# Side-chain swaps in a minibinder against a cupin domain

The binder covered a surface of strands and loops on the (S)-ureidoglycine aminohydrolase cupin domain-containing protein from Conexibacter arvalis. The patch mixed acidic residues with arginines, an exposed tryptophan and a histidine. All structures and effects on binding described here were plausible estimates from structure prediction, and none was measured.

Target sequence: MAMHRMETAGAALTPAGRKATTIAGDPVEAWTALYEDERVEVGVWECTPGSFTSHWDGRTESIHVISGEGTLIEEDGTRHELTPGALVVMPAGARGTWEIRETIVKSYTIVQSG

Starting binder, 82 residues: GRVAIGSVRPSKKFLSFIFLLYKGNEVEKEVLLRFKVTADDEKIVNELAKYVKGMSPEQKERMYSLAKSPRMKKIVLKAINQ

Computed backbone of the complex, before any changes:
Amino acid sequence: MAMHRMETAGAALTPAGRKATTIAGDPVEAWTALYEDERVEVGVWECTPGSFTSHWDGRTESIHVISGEGTLIEEDGTRHELTPGALVVMPAGARGTWEIRETIVKSYTIVQSG
Amino acid sequence: GRVAIGSVRPSKKFLSFIFLLYKGNEVEKEVLLRFKVTADDEKIVNELAKYVKGMSPEQKERMYSLAKSPRMKKIVLKAINQ
Repeated sequence: MAMHRMETAGAALTPAGRKATTIAGDPVEAWTALYEDERVEVGVWECTPGSFTSHWDGRTESIHVISGEGTLIEEDGTRHELTPGALVVMPAGARGTWEIRETIVKSYTIVQSG
Repeated sequence: GRVAIGSVRPSKKFLSFIFLLYKGNEVEKEVLLRFKVTADDEKIVNELAKYVKGMSPEQKERMYSLAKSPRMKKIVLKAINQ
């Protein structure tokens, strides 16, 4: 089995369009996968400023913020700052609202629960 | 409740759909269907059918309308008609 490596700075990302769950602004995402199998996906994602919701139904996501600025807000109002160096885990069942003020670039690992 | 497409996530090895299941005006659930793309589409069709079986005719028509190619339309059509 070969190992997988990429340079995350300046990575070429495929546009994936406007976030369907947008609350405010016009957030547009792009991403690329470095590694993927039936349970695991690892890659880089970016999203432009705006506010939108996400649900982690049936999957856990770990993220490491490379650049940008925003906040991820839990349903109870708990706020998690998204700035370079932040490491955040959203376990399966988590729900949150993104508020992105400067385009966020993050690496991610997603693990399917089943 | 209402069902809406959240995203279509094409990747090198997988074709994924994210559907949004609404309760009122709020997303109740994000449904991610993620399949490895192979030379044999039948396995993808059969597994996709498991997730679309309970959808209304309107929801199934929506899925079909989002298929971009003859091959994708064929896969989606087979799945919604099982």

The starting binder met the target mainly through three strands and a loop. Each round was built on the running best and compared with it.

## 1. Round 1: R34->F

R34->F, in the binder's third strand, ranked lower. The arginine had hydrogen-bonded to the backbone of target D37 and E38 and formed a salt bridge with E41. Phenylalanine could supply neither interaction, which probably explained why the variant could not be placed reliably.

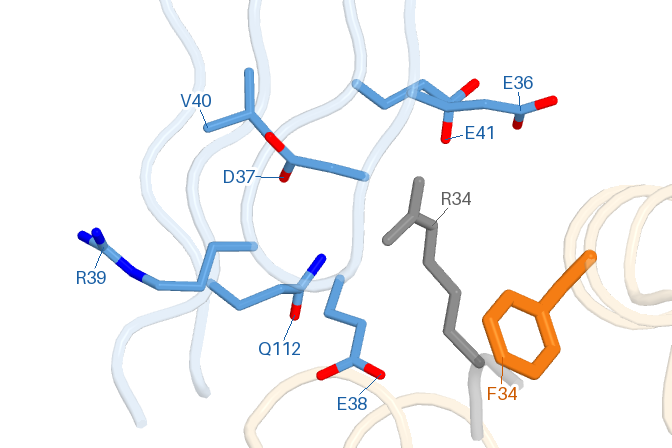
R34->F overlaid on the earlier pose near target D37, E38 and E41, with the old side chain gray, the new one orange and target residues blue. Only one of the repeated predictions is pictured each time, with dashes for its possible hydrogen bonds; some don't hold up in repeat predictions, and the text doesn't count them.

## 2. Round 2: S16->K

With S16->K in the second strand, the design ranked lower. The serine had made no consistent contact with the target, yet the lysine variant had no dependable binding mode. The contacts offered no explanation.

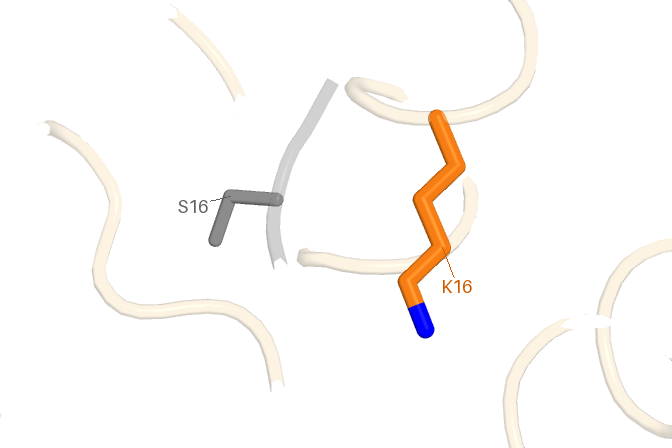
S16->K overlaid on the earlier pose, with no target residue near enough to draw.

## 3. Round 3: R9->K

R9->K, in the first strand, ranked higher and became the running best. Lysine rested against target W31, as arginine had, and added a salt bridge with E41. Elsewhere, binder R62 gained a hydrogen bond to the backbone of target R18, while binder K13 lost its backbone bond to target E36. The new charge pairing may have helped, though it was not the only change.

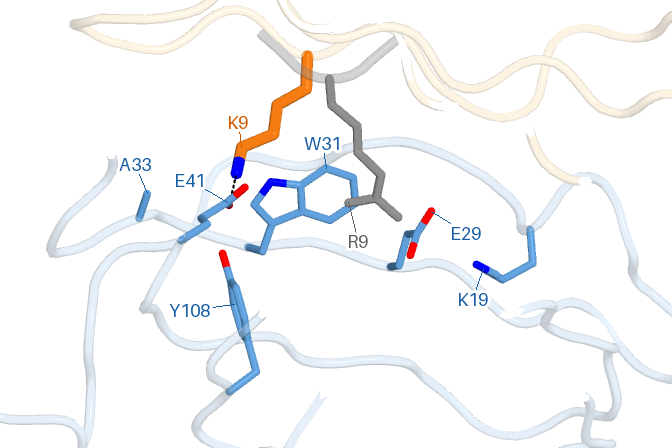
R9->K with target W31, E41 and their neighbours.

## 4. Round 4: R34->Q

The swap R34->Q ranked lower. In the running best, the arginine formed a salt bridge with target E36 and hydrogen bonds to the D37 and E38 backbone. Glutamine only grazed D37 and E38. Although polar, it probably lacked the reach and charge that this acidic stretch favored.

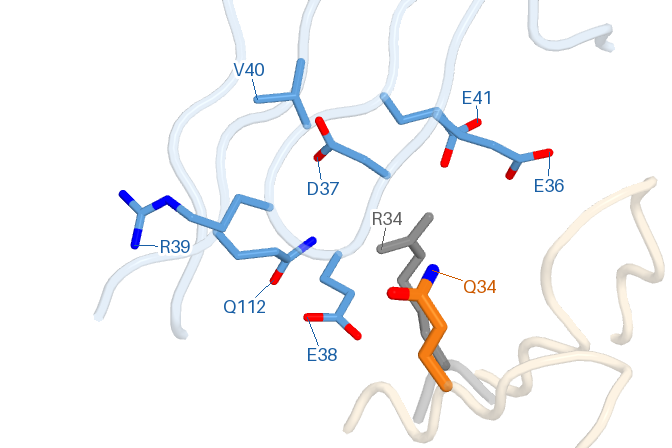
R34->Q beside target E36, D37 and E38.

## 5. Round 5: K12->Y, E30->T, R62->H

Together, K12->Y, E30->T and R62->H ranked far lower, and the modelled placement became uncertain. Binder K12, in the loop, had only brushed target E36. Binder E30, in the third strand, had hydrogen-bonded with target H55 and D57 and paired with R59, while R62, in the second helix, had bonded to the target R18 backbone. Removing the acid opposite R59 was a plausible cause, but no swap was tested alone.

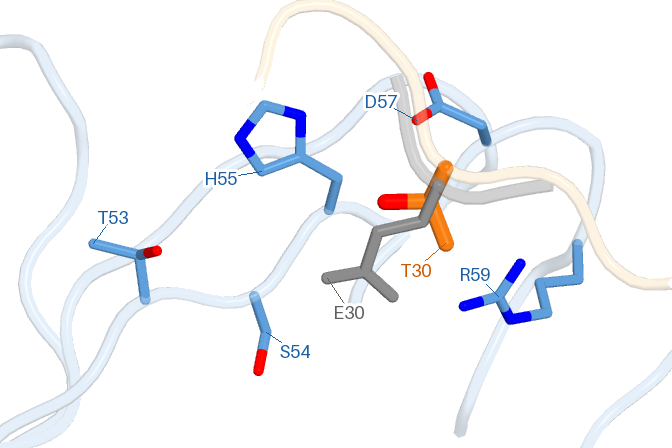
E30->T overlaid on the earlier pose near target H55, D57 and R59.

## 6. Round 6: E28->Y, L66->S

A large drop in rank followed E28->Y and L66->S, leaving no trustworthy pose. Binder E28, in the third strand, had bonded to target R95 through its backbone, which tyrosine could in principle also do. Binder L66, in the second helix, had scarcely reached target A16. Serine there might have weakened the binder's own packing, but the contacts did not settle the cause.

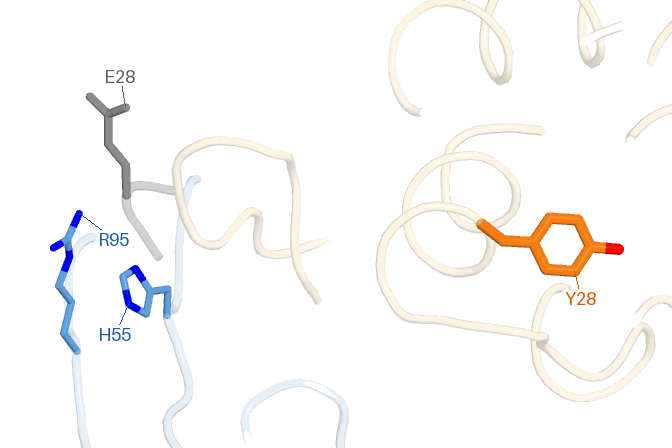
E28->Y overlaid on the earlier pose near target H55 and R95.

## 7. Round 7: F14->I

F14->I, in the second strand, ranked lower. Isoleucine lay against target E36, D37 and E38, just as phenylalanine had. Binder K13 lost its packing with E36, and binder R34 gave up its bond to the E38 backbone while gaining contact with Q112 and a salt bridge with E41. The flat ring may have fitted this stretch better than a branched side chain.

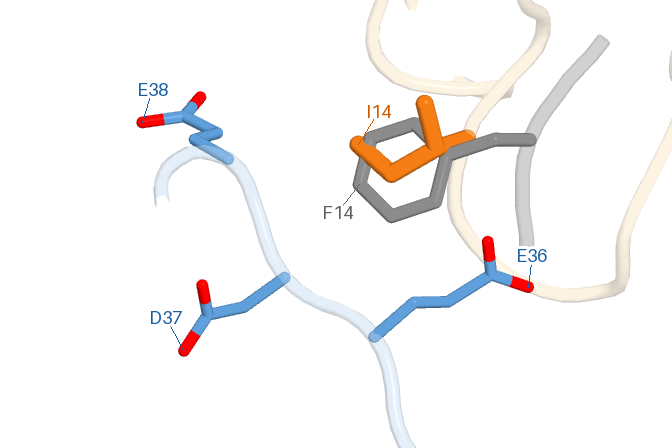
F14->I against target E36, D37 and E38.

## 8. Round 8: K29->Q

K29->Q, in the third strand, left the rank about the same and was not kept. Both side chains leaned on target D57, suggesting that this contact depended little on a positive charge.

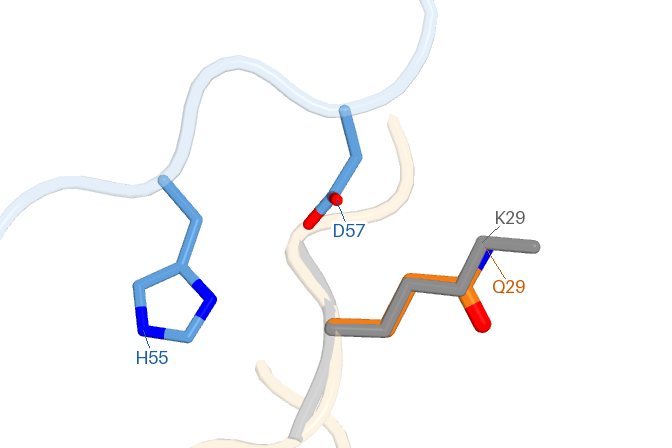
K29->Q near target H55 and D57.

## 9. Round 9: P10->E, K29->R

The pair P10->E and K29->R ranked higher, and both were carried forward. In the first strand, glutamate lightly touched target W31, where proline had made no lasting contact. Arginine kept the lysine's contact with target D57. Replacing proline restores a backbone NH and might have suited the strand, but these small contact changes did not explain the gain or assign it to either swap.

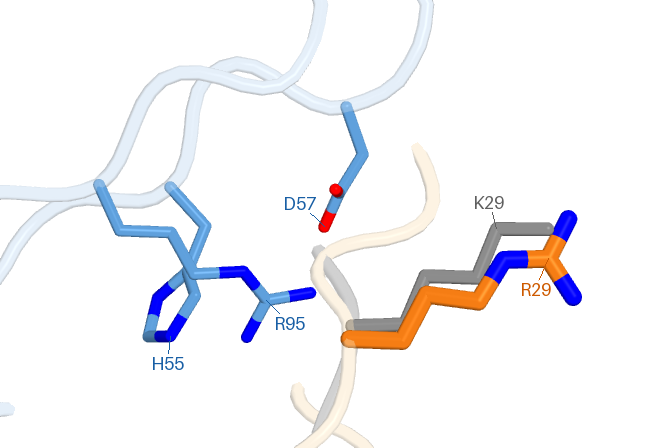
K29->R near target H55, D57 and R95.

## 10. Round 10: S16->K

On the updated running best, S16->K ranked far lower. Again the serine had no regular partner on the target, and the variant could not be positioned with confidence. The repeat suggested that lysine was poorly tolerated here, for reasons the contacts did not reveal.

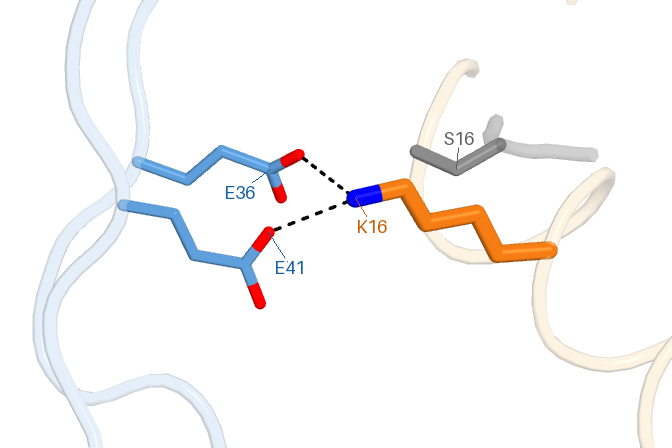
S16->K with target E36 and E41.

## 11. Round 11: E10->D, K12->R

Combining E10->D with K12->R ranked the design far lower. Binder E10 and K12 had only skimmed target W31 and E36, respectively, and both swaps preserved charge, yet no reliable pose emerged. Aspartate generally suits strands less well than glutamate, but the cause remained unresolved.

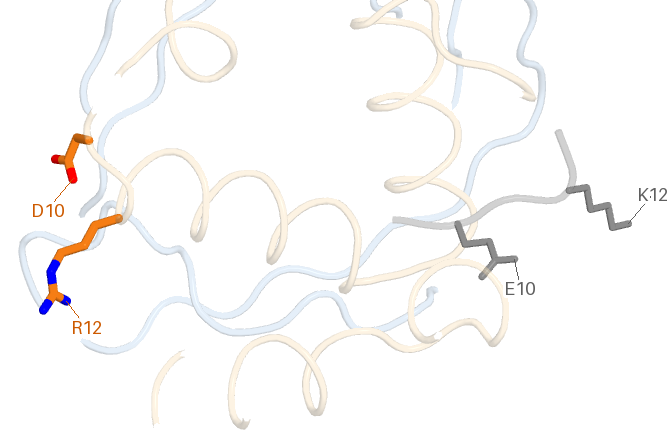
K12->R and E10->D overlaid on the earlier pose, with no target residue close enough to show.

## 12. Round 12: K9->R, I18->R, L32->Q

The combination of K9->R, I18->R and L32->Q ranked higher and became the running best. Binder R9 kept the contact with target W31 and added a salt bridge with E29. In the third strand, Q32 hydrogen-bonded to target Q112, which leucine had hardly reached. In the second strand, binder R18 pressed against target R59 more than isoleucine had, despite their like charges. Binder E30 lost its contacts with target H55. The new polar pairings may have outweighed the costs, though no single swap could be credited.

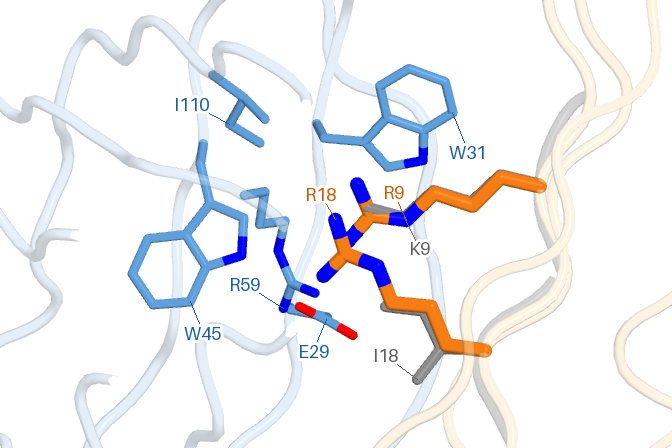
K9->R and I18->R with target E29, W31 and R59.

## 13. Round 13: R18->M, Q32->L

R18->M with Q32->L ranked lower. Methionine removed the like-charge pairing with target R59 but made little contact there, and leucine could not hydrogen-bond to target Q112. Binder R9 switched its salt bridge from target E29 to E41, while binder R29 and E30 regained contacts with target D57 and H55, respectively. Any relief of repulsion apparently failed to offset the losses.

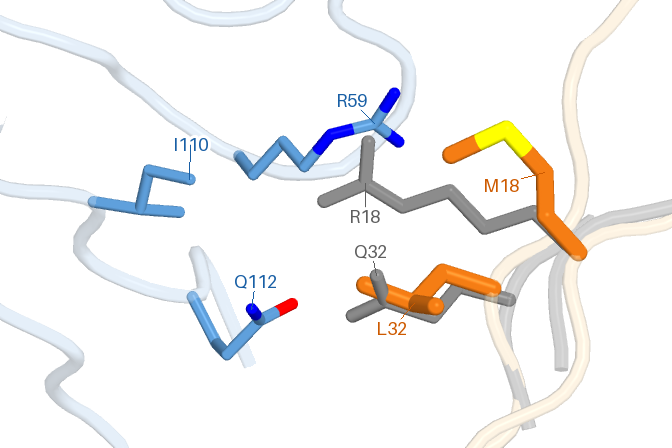
R18->M and Q32->L near target R59, I110 and Q112.

## 14. Round 14: R34->W

R34->W ranked far lower. The arginine had bonded to the backbone of target D37 and E38, whereas the tryptophan variant found no convincing placement. As with phenylalanine and glutamine, the loss of a long, positively charged hydrogen-bond donor was the likely reason.

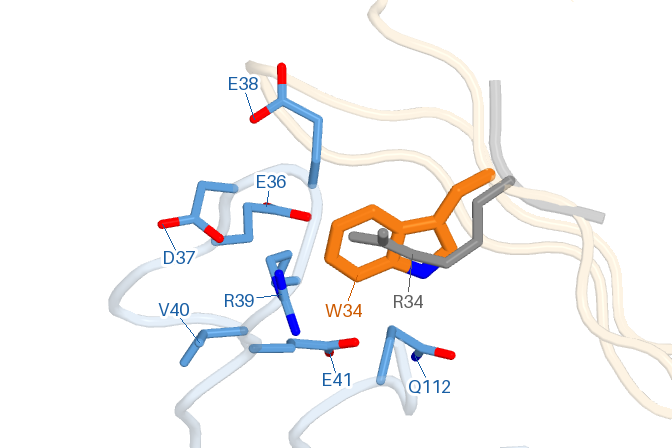
R34->W overlaid on the earlier pose near target D37, E38 and E41.

## 15. Round 15: S11->A

S11->A, in the binder's loop, ranked higher and was kept. Serine had hydrogen-bonded to target E36, while alanine instead nestled against W31. Binder K13 recovered its backbone bond to E36, and binder R34 gained contact with target Q112. A small nonpolar side chain may have let the loop sit better, with its backbone satisfying E36.

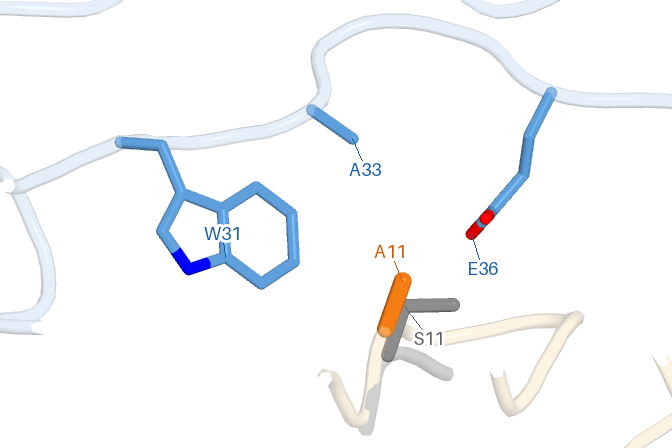
S11->A with target W31, A33 and E36.

## 16. Round 16: R9->K, Q32->F, R62->K

With R9->K, Q32->F and R62->K, the design ranked far lower. Binder K9 stayed against target W31 but lost the E29 salt bridge. F32 touched target Q112 without a hydrogen bond, and K62 only brushed target R18 and A20, losing the bond to the R18 backbone. Binder V27 also lost its backbone bond to target H55, although E30 regained contact there, and binder R18 approached the like-charged target K19. The lost polar interactions probably mattered, but K9 had helped in round 3 and could not be blamed alone.

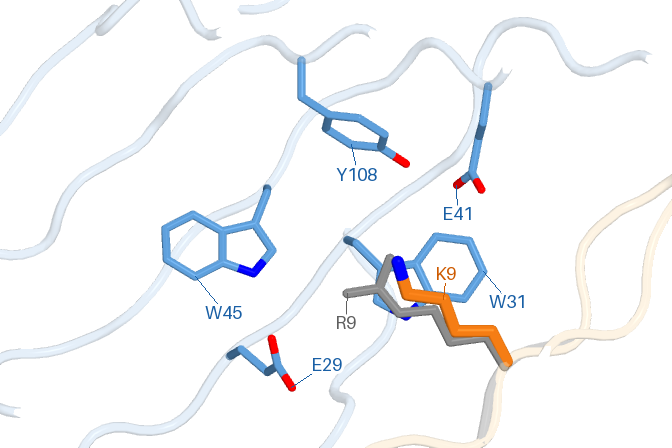
R9->K near target E29, W31 and E41.

## The final design and what the target favored

The best design came from round 15. It ranked far higher than the start, and its predicted interface was confident. Its net swaps were P10->E, S11->A, I18->R, K29->R and L32->Q.

Final binder: GRVAIGSVREAKKFLSFRFLLYKGNEVEREVQLRFKVTADDEKIVNELAKYVKGMSPEQKERMYSLAKSPRMKKIVLKAINQ

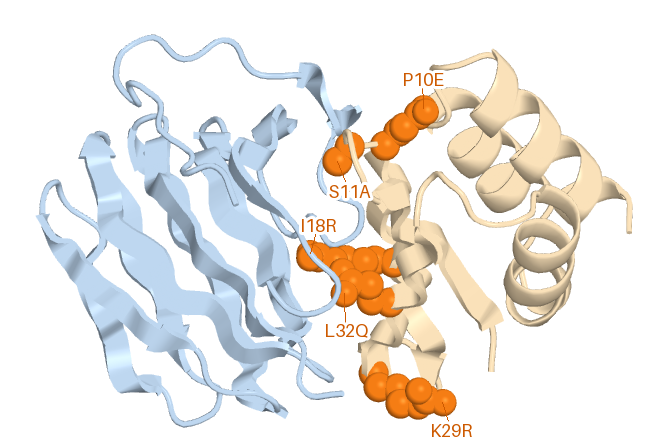
The final complex, with the target pale blue, the binder pale orange and side chains that differ from the start as orange spheres.

At the acidic stretch of target E36 to E38, the predictions favored arginine at binder position 34 and phenylalanine over isoleucine at 14, supported by backbone bonds from binder K12 and K13 and a salt bridge from K36. Against target W31, they favored alanine over serine at binder position 11, and a long basic residue at 9 that could reach target E29 or E41.

Along the binder's third strand, the backbones of V27, E28 and E30 bonded to target H55, R95 and D57, respectively. The favored design also set binder E30 and R18 against target R59, Q32 against target Q112, and R62 against the target R18 backbone, although these side chains were tested only in combinations.

The predictions argued against aromatic residues or glutamine at binder position 34 and lysine at 16. More tentatively, they disfavored replacing the polar contacts at 18 and 32 with hydrophobic side chains.